Fitting a nanobody to a DUF2267 protein

How does a binder grip a surface that mixes greasy side chains, exposed backbone and acidic groups? It has to cover the first while giving the others polar partners to replace the water they lose. That is the problem at this site on a DUF2267 domain-containing protein from Rubrobacteraceae.

Target sequence: MQYEEFIDRVQQRAGLDSFSEAEETTQAVLTTLGEYLVGGEGLDLASQLPQGLAEHLRREPPDRPMIYSFPDFLQEIGEREGVNTDEASAHAHAVVSVLQEAVSEGEMDDVRRQFPSEFDPLFD

Starting nanobody: QVQLQESGGGLVQAGGSLRLSCAASGNVSSIRQMGWYRQAPGKEREFVAGIADYGTQYADSVKGRFTISRDNAKNTVYLQMNSLKPEDTAVYYCAATERLSWSRYWGQGTQVTVSS

The two are predicted to dock like this:
């Protein structure tokens, strides 16, 4: 999936007014997601994405996050975008739904395994 | 920059309790998560407990015995350790993680020793 198509799908699914807003939403969601991926999983995911998206997921192997809390995850996205948690939730779901279409099922399974079941709504 | 200062370590008999404190100073508004790690002699540092705005998480080995809490007015995180075991003997380190980066800050550590 090419960069422009990814962003177009995000814009449609998140109900955003512009391509530029969809780019900002995508960046906020992917950057936050990448902070929760360790052990090279962010690099593996990035390898299946076009350059403008892959950059948000490329990380050196950091320490694992101390806590995986879905409300805190959504709050971080909302803070990055300047939106409330309900809007952040909708944006996160939209971006992750497009991500699941853009990358292999095996890679998405690896990503899902890093998250407790509290995060299942993100991948549904 | 964030600075972390632990206190409350010491010697306690098995079955006893201790409360650790970690006071954060500096750019405390940048902190996303705070928590506790521990390192026993000859072992790797391991996660114990973490706290964020909406959630907490515990290592399986301490669930039901340890409780993490936070006082935002004091920028201080606590670890209440109950039903202590000799296996809990370690240097306990406070950690904090920044909001927009994975920069992690560590305290100097506090010794907890549980005698049998």
């Amino acid at each position: 999936m090419q960069y422009e198509e990814f962003i177009d799908r995000v814009q449609q699914r998140a109900g955003l007014d512009s391509f530029s807003e969809a780019e900002e939403t995508t960046q906020a969601v992917l950057t936050t997601l990448g902070e929760y991926l360790v052990g090279g999983e962010g690099l593996d995911l990035a390898s299946q994405l076009p350059q403008g998206l892959a950059e948000h997921l490329r990380r050196e192997p950091p320490d694992r996050p101390m806590i995986y809390s879905f409300p805190d995850f959504l709050q971080e996205i909302g803070e990055r975008e300047g939106v409330n948690t309900d809007e952040a939730s909708a944006h996160a779901h939209a971006v992750v739904s497009v991500l699941q279409e853009a990358v292999s099922e095996g890679e998405m399974d690896d990503v899902r395994r890093q998250f407790p079941s509290e995060f299942d709504p993100l991948f549904d | 920059q964030v600075q972390l200062q632990e206190s409350g370590g010491g010697l306690v008999q098995a079955g006893g309790s201790l409360r650790l404190s970690c006071a954060a100073s500096g750019n405390v508004s940048s902190i996303r998560q705070m928590g506790w790690y521990r390192q026993a002699p000859g072992k790797e540092r391991e996660f114990v407990a973490g706290i964020a705005d909406y959630g907490t998480q515990y290592a399986d080995s301490v669930k039901g015995r340890f409780t993490i809490s936070r006082d935002n007015a004091k920028n201080t995180v606590y670890l209440q350790m109950n039903s202590l075991k000799p296996e809990d003997t370690a240097v306990y380190y406070c950690a904090a993680t920044e909001r927009l980066s994975w920069s992690r800050y560590w305290g100097q550590g506090t010794q907890v020793t549980v005698s049998s």

Binding has not been measured; all structures and outcomes here are computed predictions. Numbering is sequential along each chain, not by an antibody scheme.

At the start, binder Q33 hydrogen-bonds to the backbone of a target loop at M66 and I67, while binder Y37 and F47 lie against M66. On the neighboring target helix, D72 meets the nanobody's second binding loop, CDR2, and E76 and E79 pair with binder R32 and R99. Each mutant is built from and compared with the reference, the best design so far.

1. Q: Does G to D at position 35 improve complementarity with the target? A: No, predicted binding is far worse. Binder G35, in CDR1, only grazes target M66, and the mutant cannot be placed reliably on the target. A carboxylate beside methionine plausibly lacks both room and a polar partner. The starting design remains the reference.

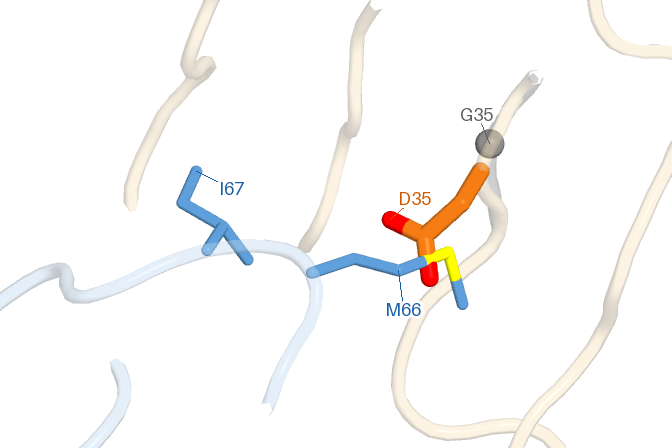
G to D at position 35, overlaid on the reference pose, with the old residue gray, the new one orange, and target M66 and I67 blue. Here and below, any dashes link polar atoms that lie close in one sampled model; only those that persist from model to model count as bonds in the text.

2. Q: Do M to E at position 34 and G to Y at position 50 hurt binding? A: Yes, badly, according to the prediction. Binder M34 and G50 both brush target M66, and G50 also brushes I67. The mutant has no dependable pose. The new charge or the bulky ring could be responsible, and neither is kept.

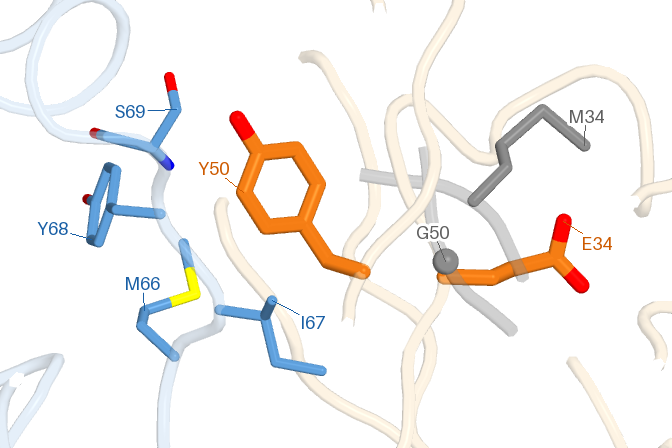
M to E at position 34 and G to Y at position 50, with target M66 through S69.

3. Q: Would D to N at position 53 with S to R at position 103 be a step backward? A: No, a predicted step forward, and this mutant becomes the reference. Binder D53 holds a negative charge near target D72. Neutral N53 keeps the backbone hydrogen bond to D72 and the hydrogen bond to target Q75, and now also rests against Q75. Position 103 makes no lasting contact before or after. Relief of repulsion is a likely reason, though the two substitutions are not tested separately.

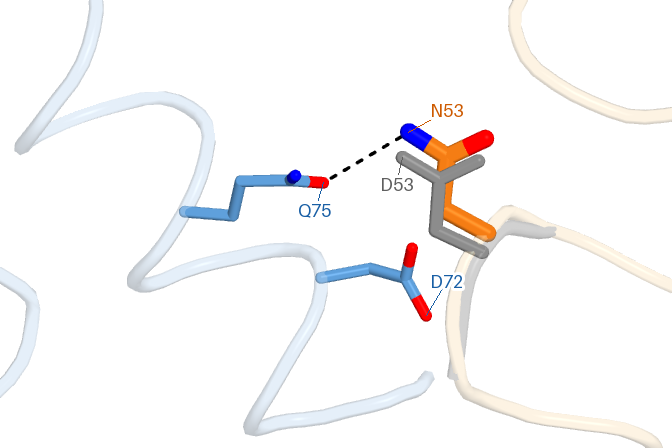
D to N at position 53, with target D72 and Q75.

4. Q: Is N to S at position 53 a help, a hindrance, or neither? A: Neither, really: predicted binding is about the same, and N53 stays. Serine keeps the backbone hydrogen bond to target D72 but loses contact with Q75. In this reference, reaching Q75 seems to matter little.

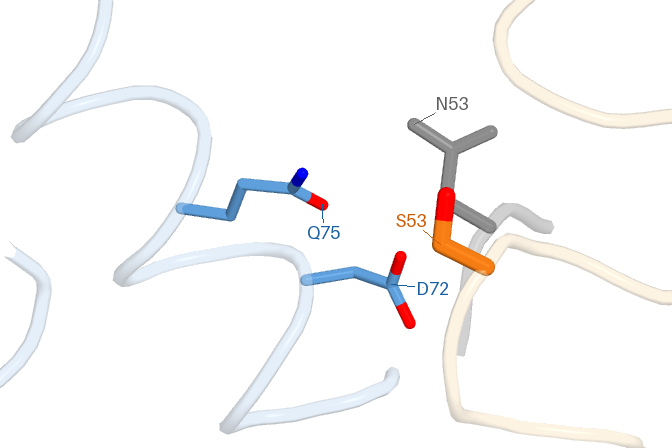
N to S at position 53, with target D72 and Q75.

5. Q: Would dropping G to A at position 50 from the panel mean missing a better binder? A: No, drop it; predicted binding falls steeply. Binder G50 lightly touches target I67, and one added methyl group leaves no trustworthy pose. This CDR2 position may have no spare room, or may need a backbone shape that glycine adopts easily.

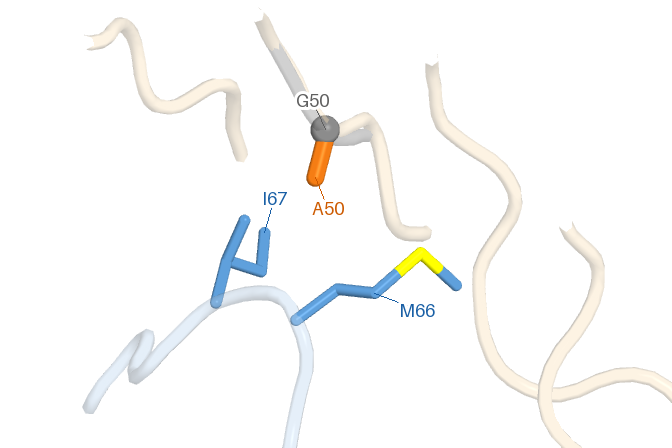
G to A at position 50, overlaid on the reference pose beside target M66 and I67.

6. Q: Does G to Q at position 55 leave affinity intact? A: No, predicted affinity drops sharply, so G55 stays. Glutamine leans on target S69 and hydrogen-bonds to target E118, but the backbone hydrogen bond from binder G55 to target D72 disappears. The new contacts apparently cannot replace a close backbone fit around that carboxylate.

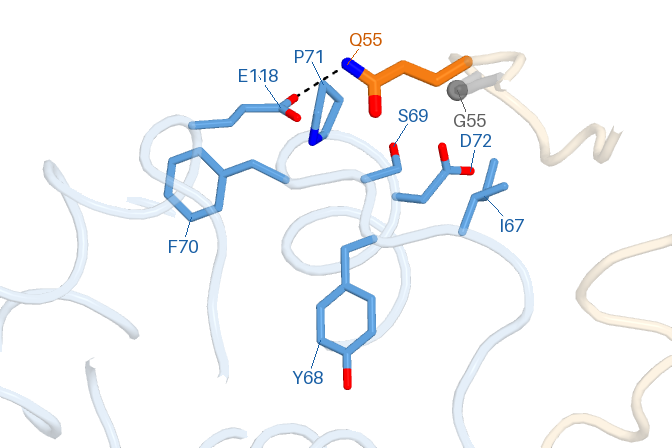
G to Q at position 55, with target I67 through D72 and E118.

7. Q: Do G to N at position 50 and R to K at position 99 improve the fit? A: No, modelled binding is much worse, and neither is kept. In the reference, binder G50 grazes target I67 and binder R99 forms salt bridges with target E76 and E79. The mutant's placement is uncertain. Lysine preserves the charge, and the earlier alanine result casts suspicion on position 50, without clearing lysine.

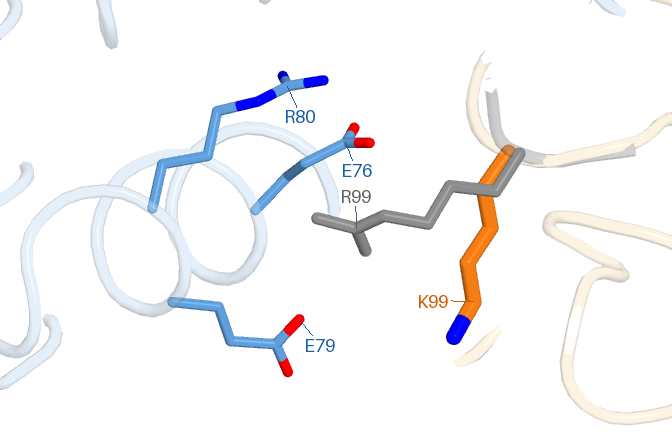
R to K at position 99, overlaid on the reference pose beside target E76, E79 and R80.

8. Q: Do G to R at position 35 and Y to R at position 54 hurt binding? A: Yes, the predicted loss is large, and the reference stands. Binder Y54 lies against target P71, D72 and Q75, with its backbone hydrogen-bonded to D72. No reliable complex emerges for the mutant. Losing that ring may be costly, as may crowding arginine into position 35 beside target M66.

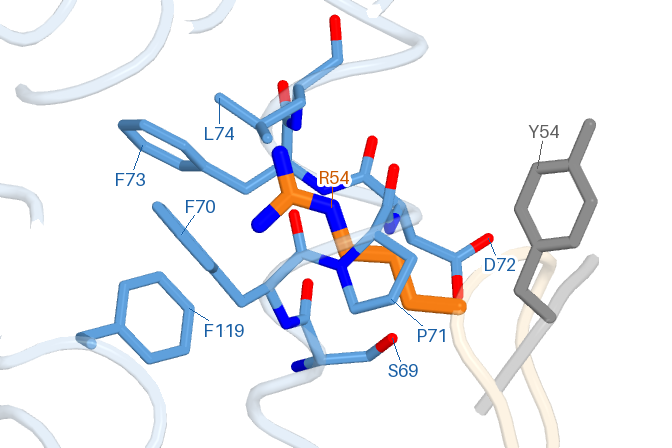
Y to R at position 54, overlaid on the reference pose beside target S69 through L74 and F119.

9. Q: Would G to T at position 50 be a step backward? A: Yes, a long one in the prediction, so G50 stays. Its light contact with target I67 gives way to an unresolved binding mode. Threonine branches close to the backbone, so this supports the inference from alanine that a side chain fits poorly here.

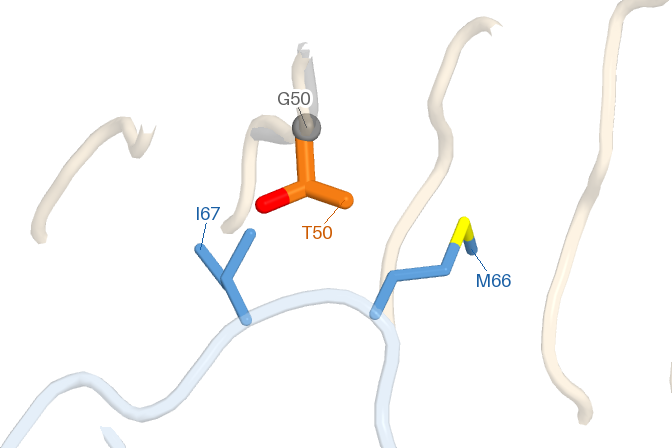
G to T at position 50, overlaid on the reference pose beside target M66 and I67.

10. Q: What is the verdict on L to G at position 100: help, hindrance, or neither? A: A help to predicted binding, and this mutant becomes the reference. Binder L100, in CDR3, only skims target R59 and R80, and glycine skims E35 and R59. The gains come elsewhere: binder Q33 now rests on target P65, binder T97 on target M66, and binder W102 on target R64. Removing a little-used side chain may let the loop settle closer.

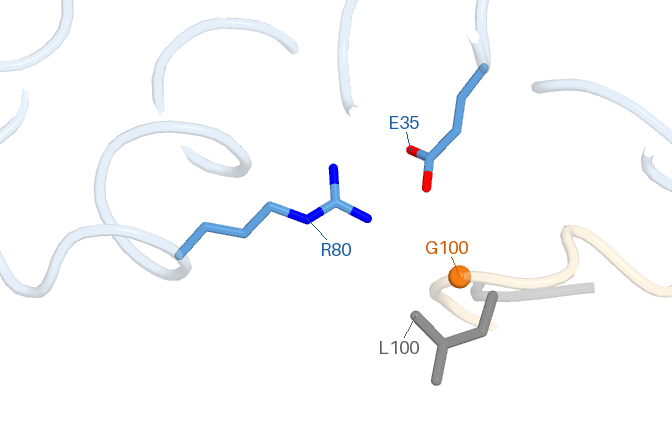
L to G at position 100, with target E35 and R80.

11. Q: Would passing over N to S at position 53 in this new reference mean missing a better binder? A: No, predicted binding declines, and N53 stays. Serine keeps the hydrogen bonds to target D72 and Q75 but loses the packing against Q75. Binder R32 loses its salt bridge to target E79 and binder R99 its packing against target E76, though binder W102 gains contact with target P61. A substitution that is neutral in one background can evidently cost something in another.

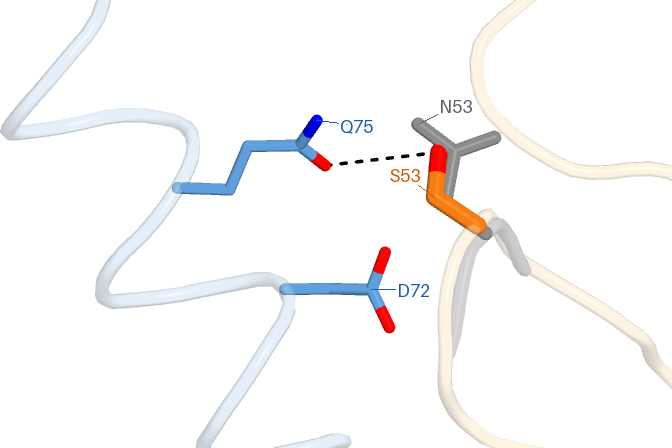
N to S at position 53, with target D72 and Q75.

12. Q: Do W to R at position 102 and R to Q at position 104 leave affinity intact? A: No, expected affinity falls a long way, and neither is kept. Binder W102 hydrogen-bonds to target E35 and spreads across E35, D63, R64 and P65, while binder R104 hydrogen-bonds to the R64 backbone. The mutant has no credible pose. Arginine probably replaces the broad indole ring poorly, but either substitution could cause the loss.

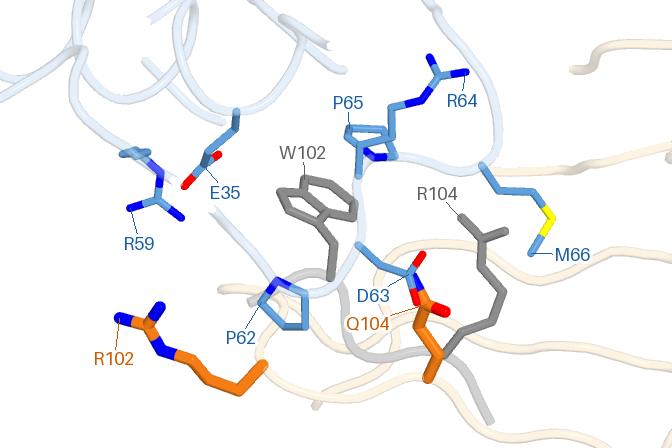
W to R at position 102 and R to Q at position 104, overlaid on the reference pose beside target E35, R59 and P62 through M66.

13. Q: Do N to S at position 53 and A to D at position 95 improve complementarity? A: No, computed binding is far worse, and the reference stands. Binder N53 engages target D72 and Q75, and binder A95 just reaches target M66. The mutant cannot be positioned with confidence. Serine alone costs less, which suggests that a charge beside M66 adds much of the damage.

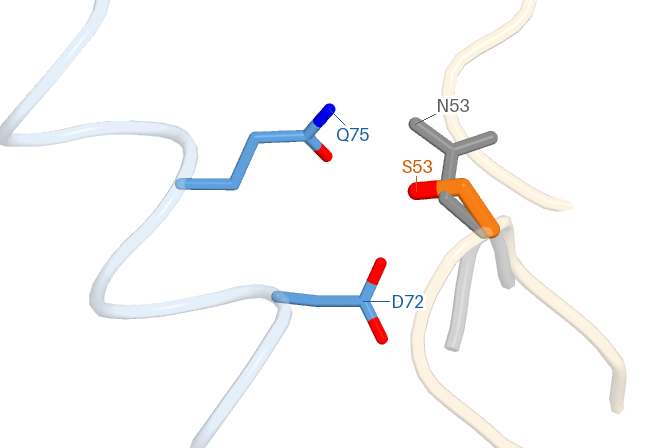
N to S at position 53, overlaid on the reference pose beside target D72 and Q75.

14. Q: Do T to K at position 56 and A to P at position 95 hurt binding? A: Yes, severely in the prediction, and neither is kept. Binder T56 and A95 only brush target I67 and M66, respectively, so their contacts do not explain why the mutant lacks a reliable pose. Proline might distort the strand leading into CDR3, but lysine could also contribute.

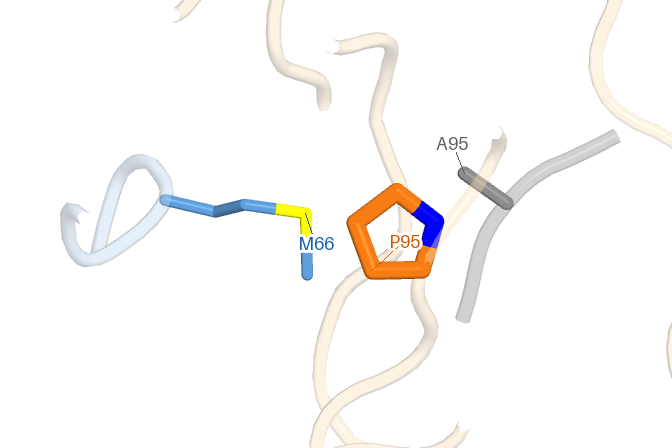
A to P at position 95, with target M66.

15. Q: Would Q to Y at position 33 with A to K at position 52 be a step backward? A: Yes, predicted binding worsens greatly, and the reference stands. Binder Q33 hydrogen-bonds to the backbone of target M66 and I67, while binder A52 nestles against target I67 and D72. No convincing pose remains. Tyrosine may fail to reproduce the amide's bonds, and lysine may be too long despite the nearby acid.

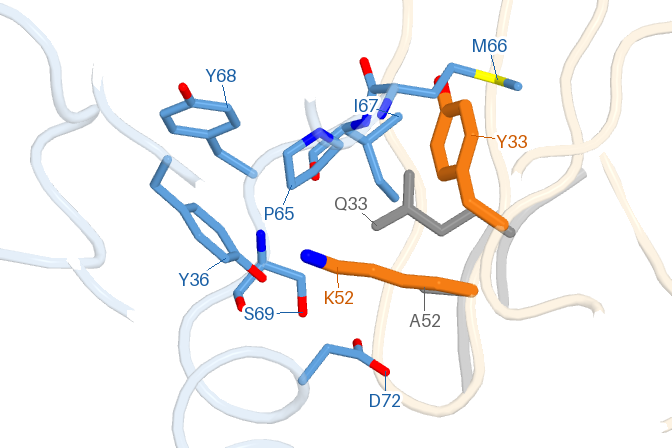
Q to Y at position 33 and A to K at position 52, overlaid on the reference pose beside target Y36, P65 through S69, and D72.

16. Q: Is R to A at position 104 a help, a hindrance, or neither? A: A major hindrance to predicted binding, so it is not kept. Binder R104 hydrogen-bonds to the backbone of target R64, which alanine's side chain cannot do, and the mutant's placement is unreliable. The cause could be that bond or a more general loss of size and polarity.

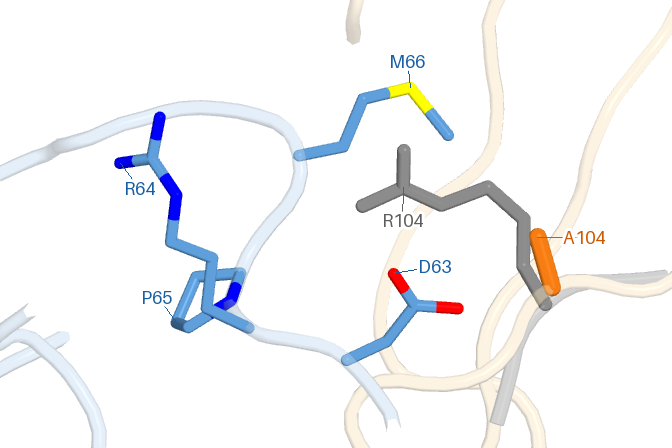
R to A at position 104, overlaid on the reference pose beside target D63 through M66.

17. Q: Would dropping the mutant with I to V at position 51 and R to N at position 104 mean missing a better binder? A: Yes, keep it; it is predicted to bind better and becomes the reference. Binder V51 grazes target I67 just as isoleucine does. Binder N104 gives up the hydrogen bond to target R64 and only skims M66, so that bond appears dispensable here. These contacts do not explain the gain, and neither substitution can take sole credit.

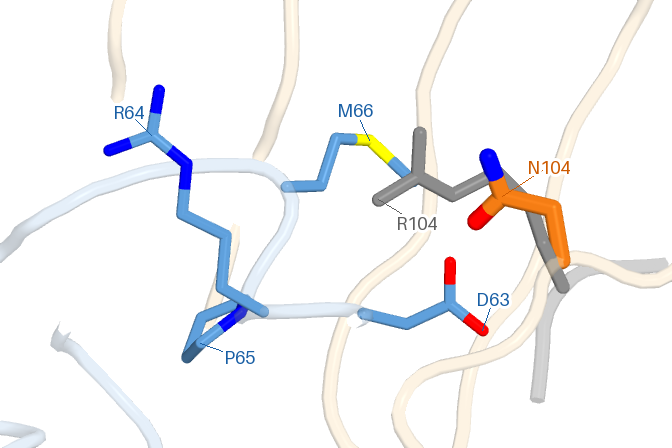
R to N at position 104, with target D63 through M66.

That mutant is the best design overall, with a confidently modelled interface and far better predicted binding than the start. It carries I to V at position 51, D to N at position 53, L to G at position 100, S to R at position 103 and R to N at position 104.

Final nanobody: QVQLQESGGGLVQAGGSLRLSCAASGNVSSIRQMGWYRQAPGKEREFVAGVANYGTQYADSVKGRFTISRDNAKNTVYLQMNSLKPEDTAVYYCAATERGSWRNYWGQGTQVTVSS

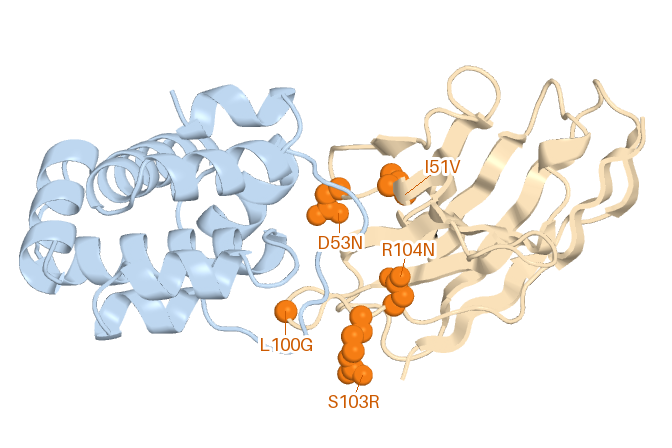
The final complex, with the target pale blue, the binder pale orange, and side chains that differ from the start as orange spheres.

What does this target want? Along its loop, the predictions favor an uncharged cover for M66 and I67, supplied by binder Y37, F47, A52, Q57 and T97, with the amides of Q33 and Q57 bonding to exposed backbone. Binder W102 lays a broad ring across target E35 and D63 through P65, and binder R103 rests against D63.

Along the helix, they favor a CDR2 backbone that hydrogen-bonds to target D72, with a neutral amide at position 53, an aromatic ring at 54 and glycine at 55. Binder R32 and R99 answer the negative charges of target E76 and E79. Many of these roles are read from the modelled contacts and are not tested singly.

The predictions also favor keeping binder positions 35, 50, 95 and 100 small, with glycine at 50 especially well supported. At position 104 they accept asparagine, at least alongside V51, but disfavor alanine. They argue against placing an acid near target D72, crowding charge or bulk against M66 and I67, and trading a backbone hydrogen bond to D72 for new side-chain contacts.